Binder design against a ClbS/DfsB family four-helix bundle protein

The target is a ClbS/DfsB family four-helix bundle protein from unclassified Caldilineaceae.

Target sequence: MTELPSSPPPTVQDVLEKIEREWEALQRVLSDLNADQMTEPDEGGWSTKDELAHLAAWARGLAALVRKQRRYPPMGLPDDAAPHSYGIERMNQLIYERNRDLPLGDILAELEEAHRDALAAVSELSDDDLLRPYDDYQPQDRRPDGHTPILWRIAGNTYGHYAEHRKTIERLWSKE

Starting minibinder: MTREEKWQEAFEAALEYGKEYMKAKKEAEDPSDISEDATYNFDELLKFMKEAYPDNFDTFLELI

Backbone model:
């Protein structure tokens, strides 16, 4: 028999605070970079700009998800781009290709707008909503993990995602 | 159902998903036979479980 978890479930306020904290950490890293640094591709072919466009797309998809809207079109993807149909790598490649030629200024503006939209969308939830299954929010997109709480997607598409890509950007530009 | 009971159900749902993934991985003859979606979701599950259930994460790993 599985033991009861020791940690209590988070509230919406807890989640919003984590999103803002990781956003601020990301912004601090970006404030040390100039435009040439942000647009130079690494050996894998992605620039910092490409990383930021990627974050913005997933944040837009999250805002739609928690509002029970079709999540893929706001990401710049076809409505039938569910991961089981396309695979995560193909979805991310399409996002990259859609954004790669957009100016840095447009990407920075979109990222800020996507972040604020994600915060607004999450703030519309109740504490109980965080624990509701994914299937309640995307019934047209039945998934093997669809019984897991939407909190899982919120964490992964916002503050967890911001932290992951911040570390990638830090590693690329770390000093001596 | 209380928030605590729902939180417990979320842990158990994660266990079920993790066990299914580990079984599929064990039974696969080639790593490419595991779907990209399943691998991505499992990696995301581990990140989430470590943050959300820090005192139960080692138990989770033992059970899957």

All structures and binding effects here are computer predictions rather than measurements.

Does L45I, in helix 2 of the starting binder, improve binding, or is it a liability?

Result: It is predicted to be a liability. Both side chains rest against the target's W152, but in the mutant the backbone of binder E44 loses its hydrogen bond to that tryptophan. Isoleucine branches closer to the backbone, which may disturb the local fit. The starting sequence remains the working design, the one on which new mutants are built.

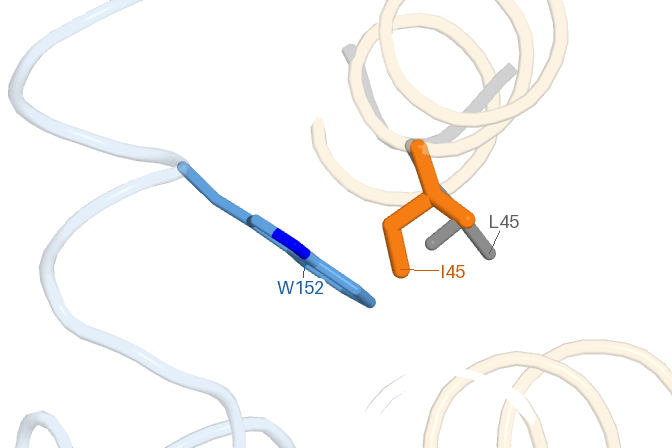
L45I beside target W152, with the old side chain gray, the new one orange and target residues blue. Dashes in these pictures mark polar contacts in a single prediction; some don't hold up in repeat predictions, and the text doesn't count them.

Consider E51D, in helix 2. Does it raise, lower, or preserve binding to the target?

Result: It raises predicted binding greatly. Aspartate keeps the salt bridge to target K18 while giving up glutamate's contacts with Y159. Elsewhere, binder N41 gains contacts with target D145 and W152, and binder F48 reaches target P149. The shorter acid may let the helix settle more closely. E51D joins the working design.

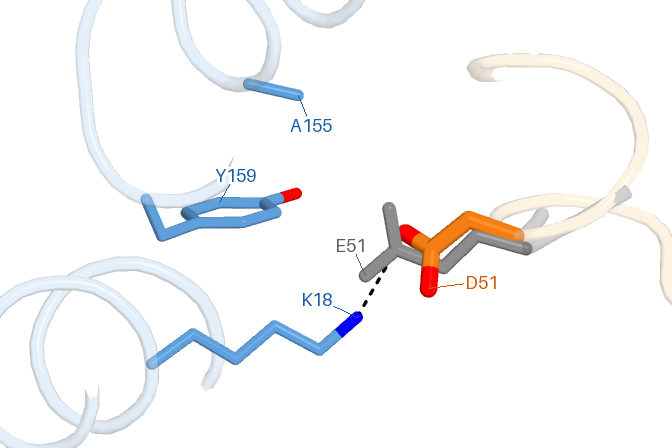
E51D with target K18, A155 and Y159.

How does R3K, in helix 1, change binding to the target?

Result: It is expected to erode binding severely. Arginine forms a salt bridge with target D128 and hydrogen bonds to the backbone of P10 and D127, whereas lysine retains only a contact with P9. Positive charge alone seems insufficient without arginine's reach and broad guanidinium group.

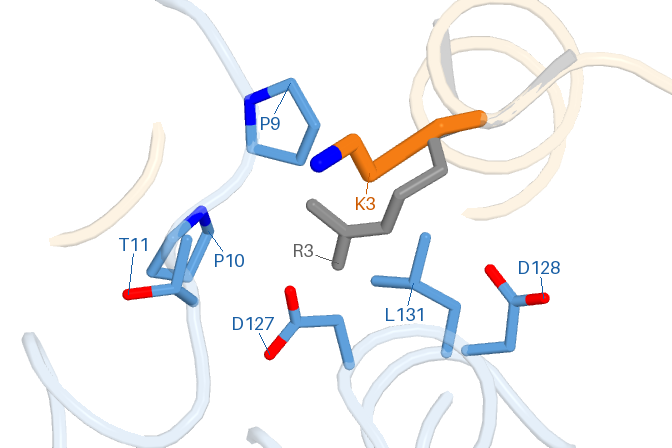
R3K with target P9, P10, D127 and D128.

Do Y17R in helix 1 and D37H in helix 2 together improve binding, or are they a liability?

Result: They are a major liability in the prediction. Binder Y17 lies against target P144 and D145, while arginine keeps only D145. Binder D37 contacts target G87 and hydrogen bonds to the backbone of I88, which histidine merely grazes. Either loss could be responsible.

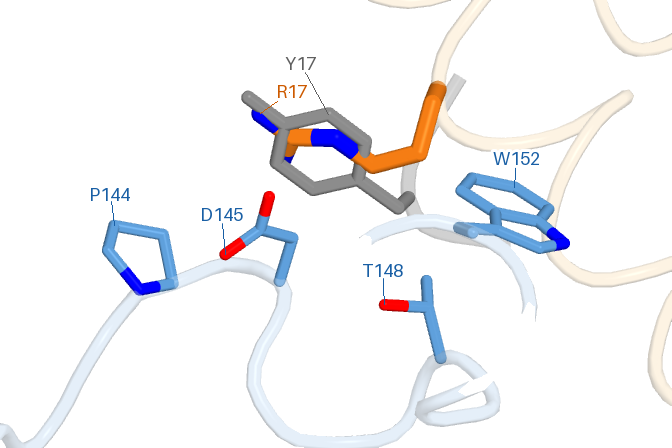
Y17R with target P144, D145, T148 and W152.

Consider E12D, in helix 1. Does it raise, lower, or preserve binding?

Result: It lowers computed binding. Glutamate rests on the target's M1, while aspartate only brushes T2. The charge is unchanged, so shorter reach or aspartate's weaker preference for helices may be the cause.

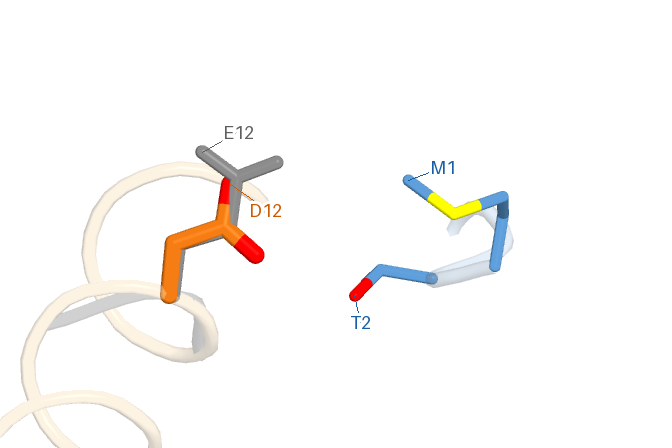
E12D with target M1 and T2.

What does A52L, in helix 2, do to binding?

Result: It sharply erodes modelled binding. Alanine hardly meets the target, just skimming S7, and leucine adds a contact with L151. However, binder K6 loses its salt bridge to target D128, and binder W7 and A13 lose target P5 and H147, respectively. The added bulk may unsettle helix 1.

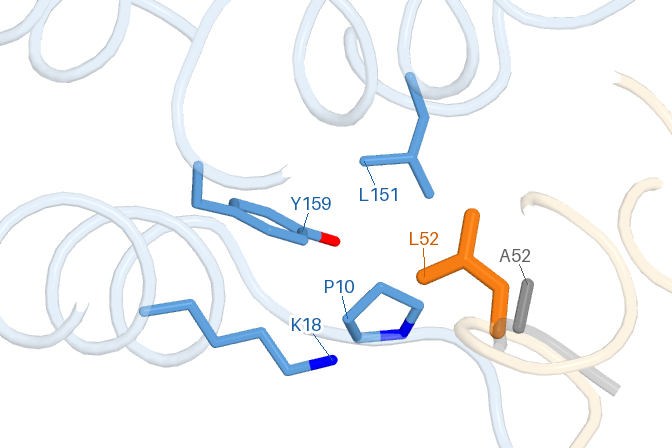
A52L with target P10, K18, L151 and Y159.

Is L15I, in helix 1, an improvement or a liability?

Result: It is predicted to be a serious liability. Leucine only grazes target M1, and isoleucine settles against T2. Meanwhile, the salt bridge from binder K6 to target D128 disappears, as do binder N41's contacts with target D145 and W152. Engaging the target's N-terminal tip this way may cost more valuable interactions.

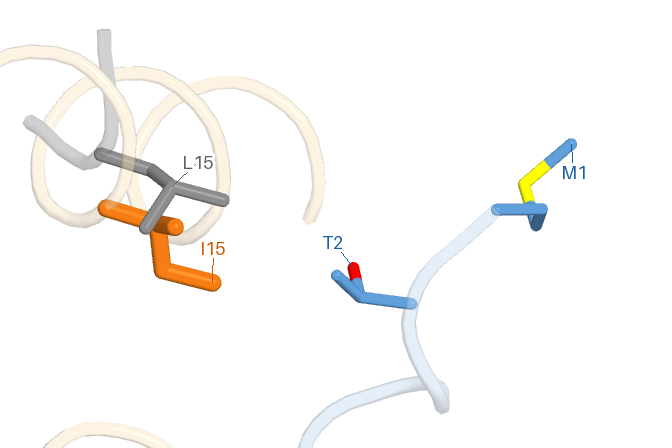
L15I with target M1 and T2.

Consider F48H, in helix 2. Does it raise, lower, or preserve binding?

Result: It lowers predicted binding greatly. Phenylalanine fills a nonpolar patch formed by target P149, L151, W152 and A155. Histidine touches only W152, and binder N41 and E44 lose interactions with that residue. A smaller, more polar ring appears poorly suited to this surface.

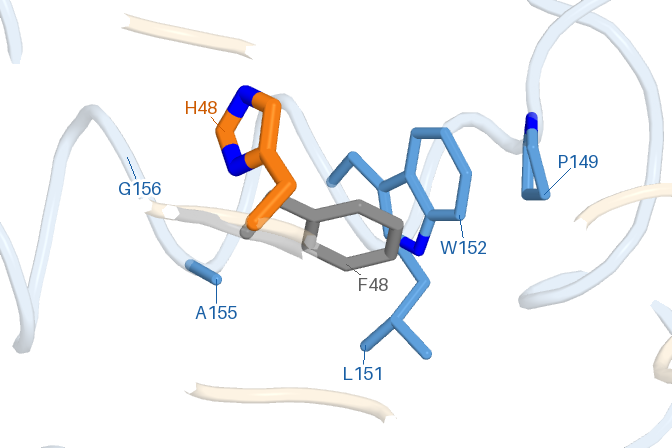
F48H with target P149, L151, W152 and A155.

How do W7Y in helix 1 and N56D in the loop after helix 2 together change binding?

Result: They boost computed binding. Tyrosine stays against target P5, P8, P9, P10 and L131, loses L151, and trades tryptophan's hydrogen bond to the S7 backbone for simple contact. Aspartate, like asparagine, touches target P5 and bonds to the backbone of S6. Elsewhere, binder Y17 gains target W152 and binder D51 gains target Y159. These indirect gains may explain the improvement, but neither change can be credited alone. Both join the working design.

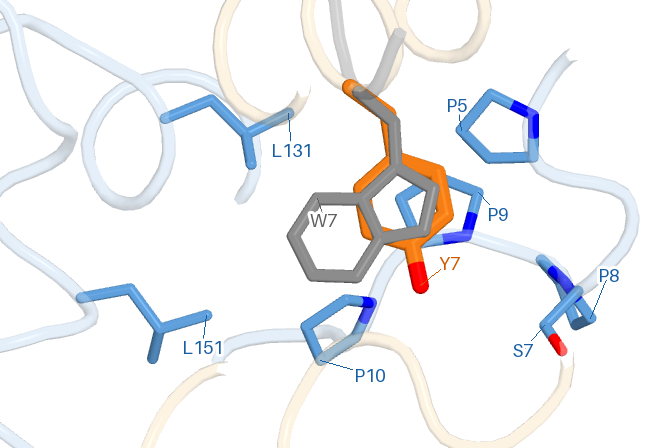
W7Y with target P5, S7, P8, P9, P10, L131 and L151.

Do A14K in helix 1 and D51E in helix 2 improve binding, or are they a liability?

Result: The pair is modelled as a major liability. Where alanine scarcely reaches target T148, lysine hydrogen bonds to it and leans on W152. Glutamate stays by target Y159 and reaches G160, but the salt bridge with K18 is gone. The binder also shifts on the target, and its K6 loses target D128. Either longer side chain could drive the movement.

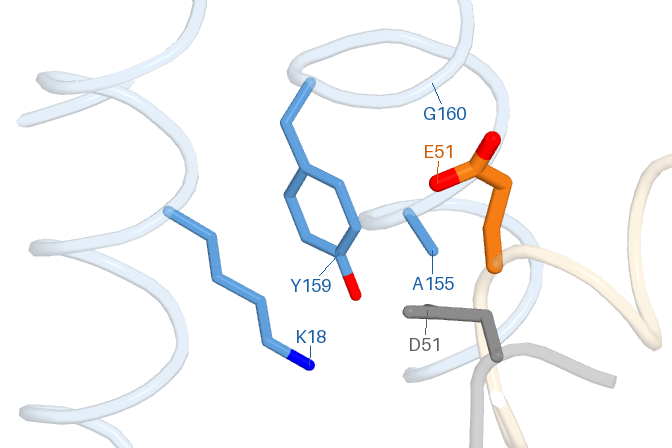
D51E with target K18, A155, Y159 and G160.

Consider E44Y, in helix 2. Does it raise, lower, or preserve binding?

Result: It is expected to lower binding steeply. Tyrosine removes a negative charge near target E164 and keeps the hydrogen bond from its own backbone to target W152. However, glutamate's packing against W152 is lost, along with binder N41's hydrogen bond to target R153. The fit around W152 seems to matter more than relief of repulsion.

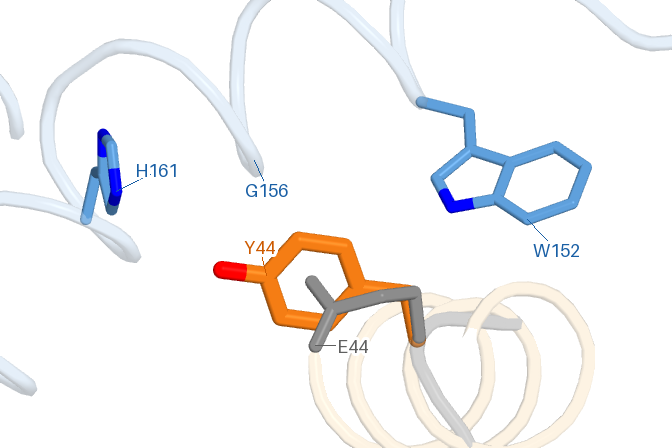
E44Y with target W152, G156 and H161.

How does E36K, in helix 2, change binding?

Result: It leaves predicted binding about as it is. Glutamate sits near the like charge of target E89, but lysine finds no lasting partner there. This position probably contributes little, and the working design keeps E36.

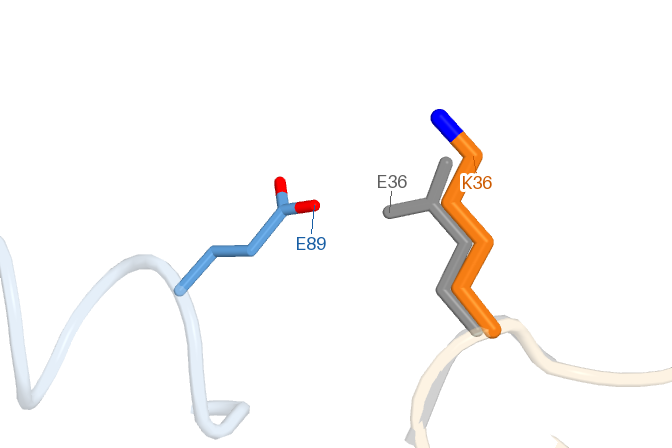
E36K with target E89.

Do Y7Q in helix 1 and E36N in helix 2 improve binding, or are they a liability?

Result: Neither; the pair is computed to be roughly neutral. Glutamine keeps target P8, P9 and L131 but gives up P5, S7 and P10. Asparagine removes the charge near target E89 without forming a stable contact. Binder R3 loses its hydrogen bonds to the target's backbone, while binder A10, F11 and A52 gain nonpolar contacts that may compensate. Neither change is carried forward.

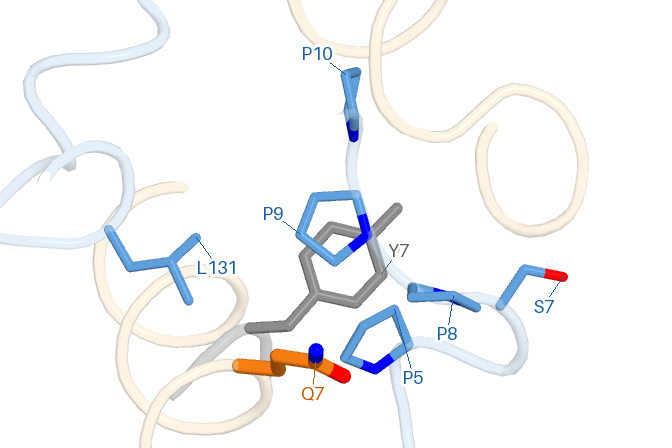
Y7Q with target P5, S7, P8, P9, P10 and L131.

Consider Y40W, in helix 2. Does it raise, lower, or preserve binding?

Result: It roughly preserves modelled binding. Either ring lies against target I88, and the larger one finds no additional partner. Tyrosine apparently covers this spot well enough, and it stays in the working design.

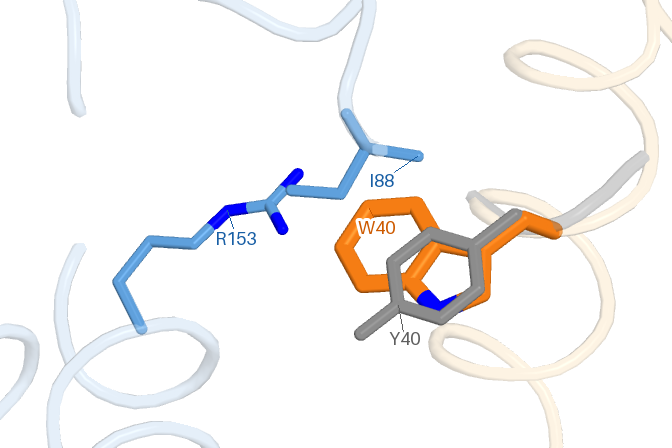
Y40W with target I88 and R153.

What do A52K in helix 2 and D56G in the following loop do to binding?

Result: They are predicted to erode it severely. In the working design, A52 lightly touches target L151, and D56 contacts target P5 and the backbone of S6. The mutant cannot be placed reliably on the target, so its contacts cannot explain the drop. Bulk at 52 would fit the A52L result, but glycine may also loosen the loop.

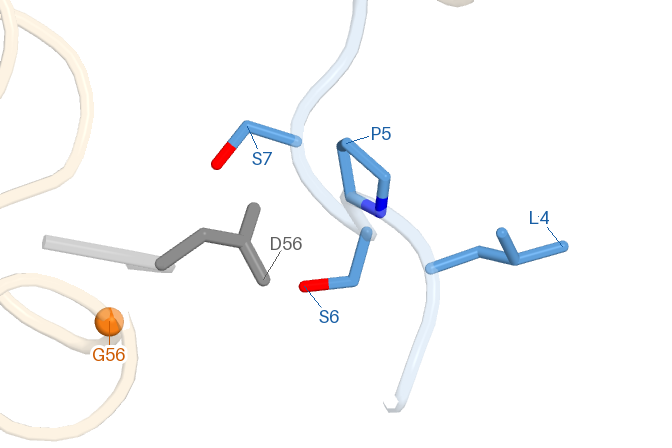
D56G laid onto the working design's pose, with target L4, P5, S6 and S7.

Are D51E in helix 2 and D56I in the loop an improvement or a liability?

Result: They are expected to be a severe liability. Binder D51 engages target K18 and Y159, and binder D56 holds target P5 and S6. The mutant's position is too uncertain to say what replaces these contacts. The outcome agrees with the earlier preference for aspartate at 51, although isoleucine may share the blame.

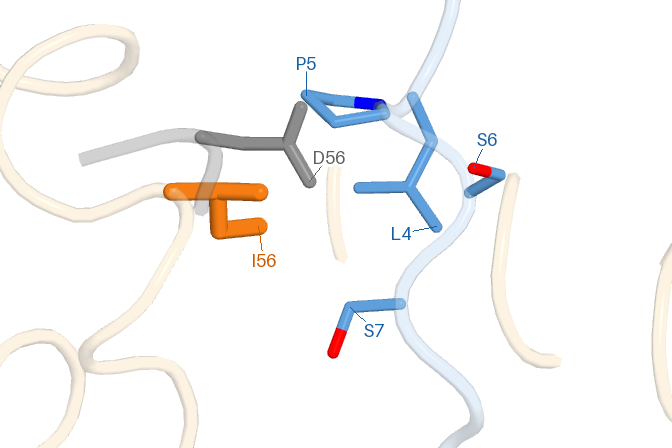
D56I with target L4, P5, S6 and S7.

Consider E4L, in helix 1. Does it raise, lower, or preserve binding?

Result: It approximately preserves predicted binding. Glutamate just skims target P9, while leucine rests on S6. Binder Q8 and E12 gain contacts with the target's N-terminal loop, but binder Y7 loses target P8 and binder D56 loses its hydrogen bond to target S6. The gains and losses appear to cancel, and E4 stays.

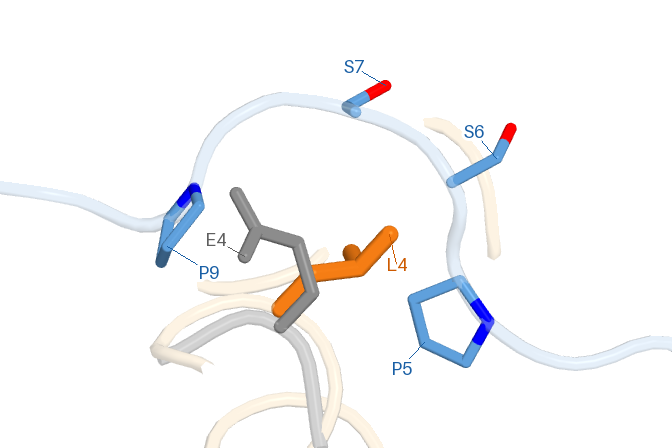
E4L with target P5, S6, S7 and P9.

The best design overall carries W7Y, E51D and N56D. It is predicted to bind far better than the starting design, with a confidently modelled interface.

Final sequence: MTREEKYQEAFEAALEYGKEYMKAKKEAEDPSDISEDATYNFDELLKFMKDAYPDDFDTFLELI

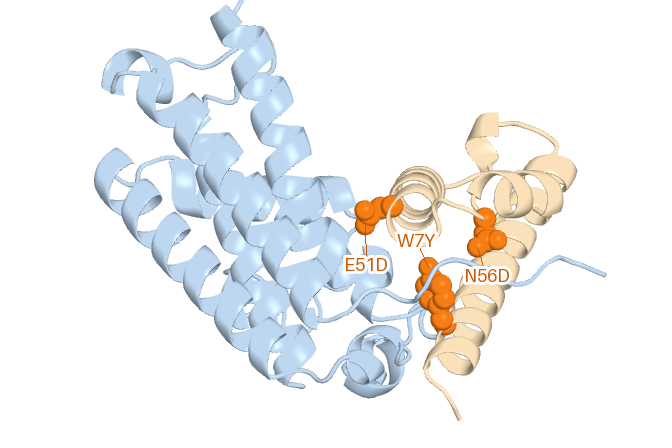
The final complex, with the target pale blue, the binder pale orange and the side chains that differ from the start as orange spheres.

The predictions favor a binder that grips both the target's proline-rich N-terminal loop and the nonpolar surface around its W152. On helix 1, they favor arginine at 3 and lysine at 6, both paired with target D128, and tyrosine at 17 against target P144, D145 and W152. Tyrosine at 7 lies along the target's prolines and is favored together with aspartate at 56, although the neutral mutant containing glutamine suggests that a ring at 7 is not essential.

On helix 2, the predictions favor phenylalanine at 48, leucine at 45 and glutamate at 44 around target W152, with a short acid at 51 facing target K18 and Y159. Binder positions 4 and 36 appear tolerant, and 40 accepts tyrosine or tryptophan.

The changes they disfavor are lysine at 3, a shorter acid at 12, isoleucine at 15 or 45, tyrosine at 44, a polar ring at 48 and added bulk at 52. Replacing A14, Y17, D37 or D56 also looks risky, though that evidence comes only from paired changes. Against this target, a new local contact is not expected to help if it costs the salt bridges or the fit around W152.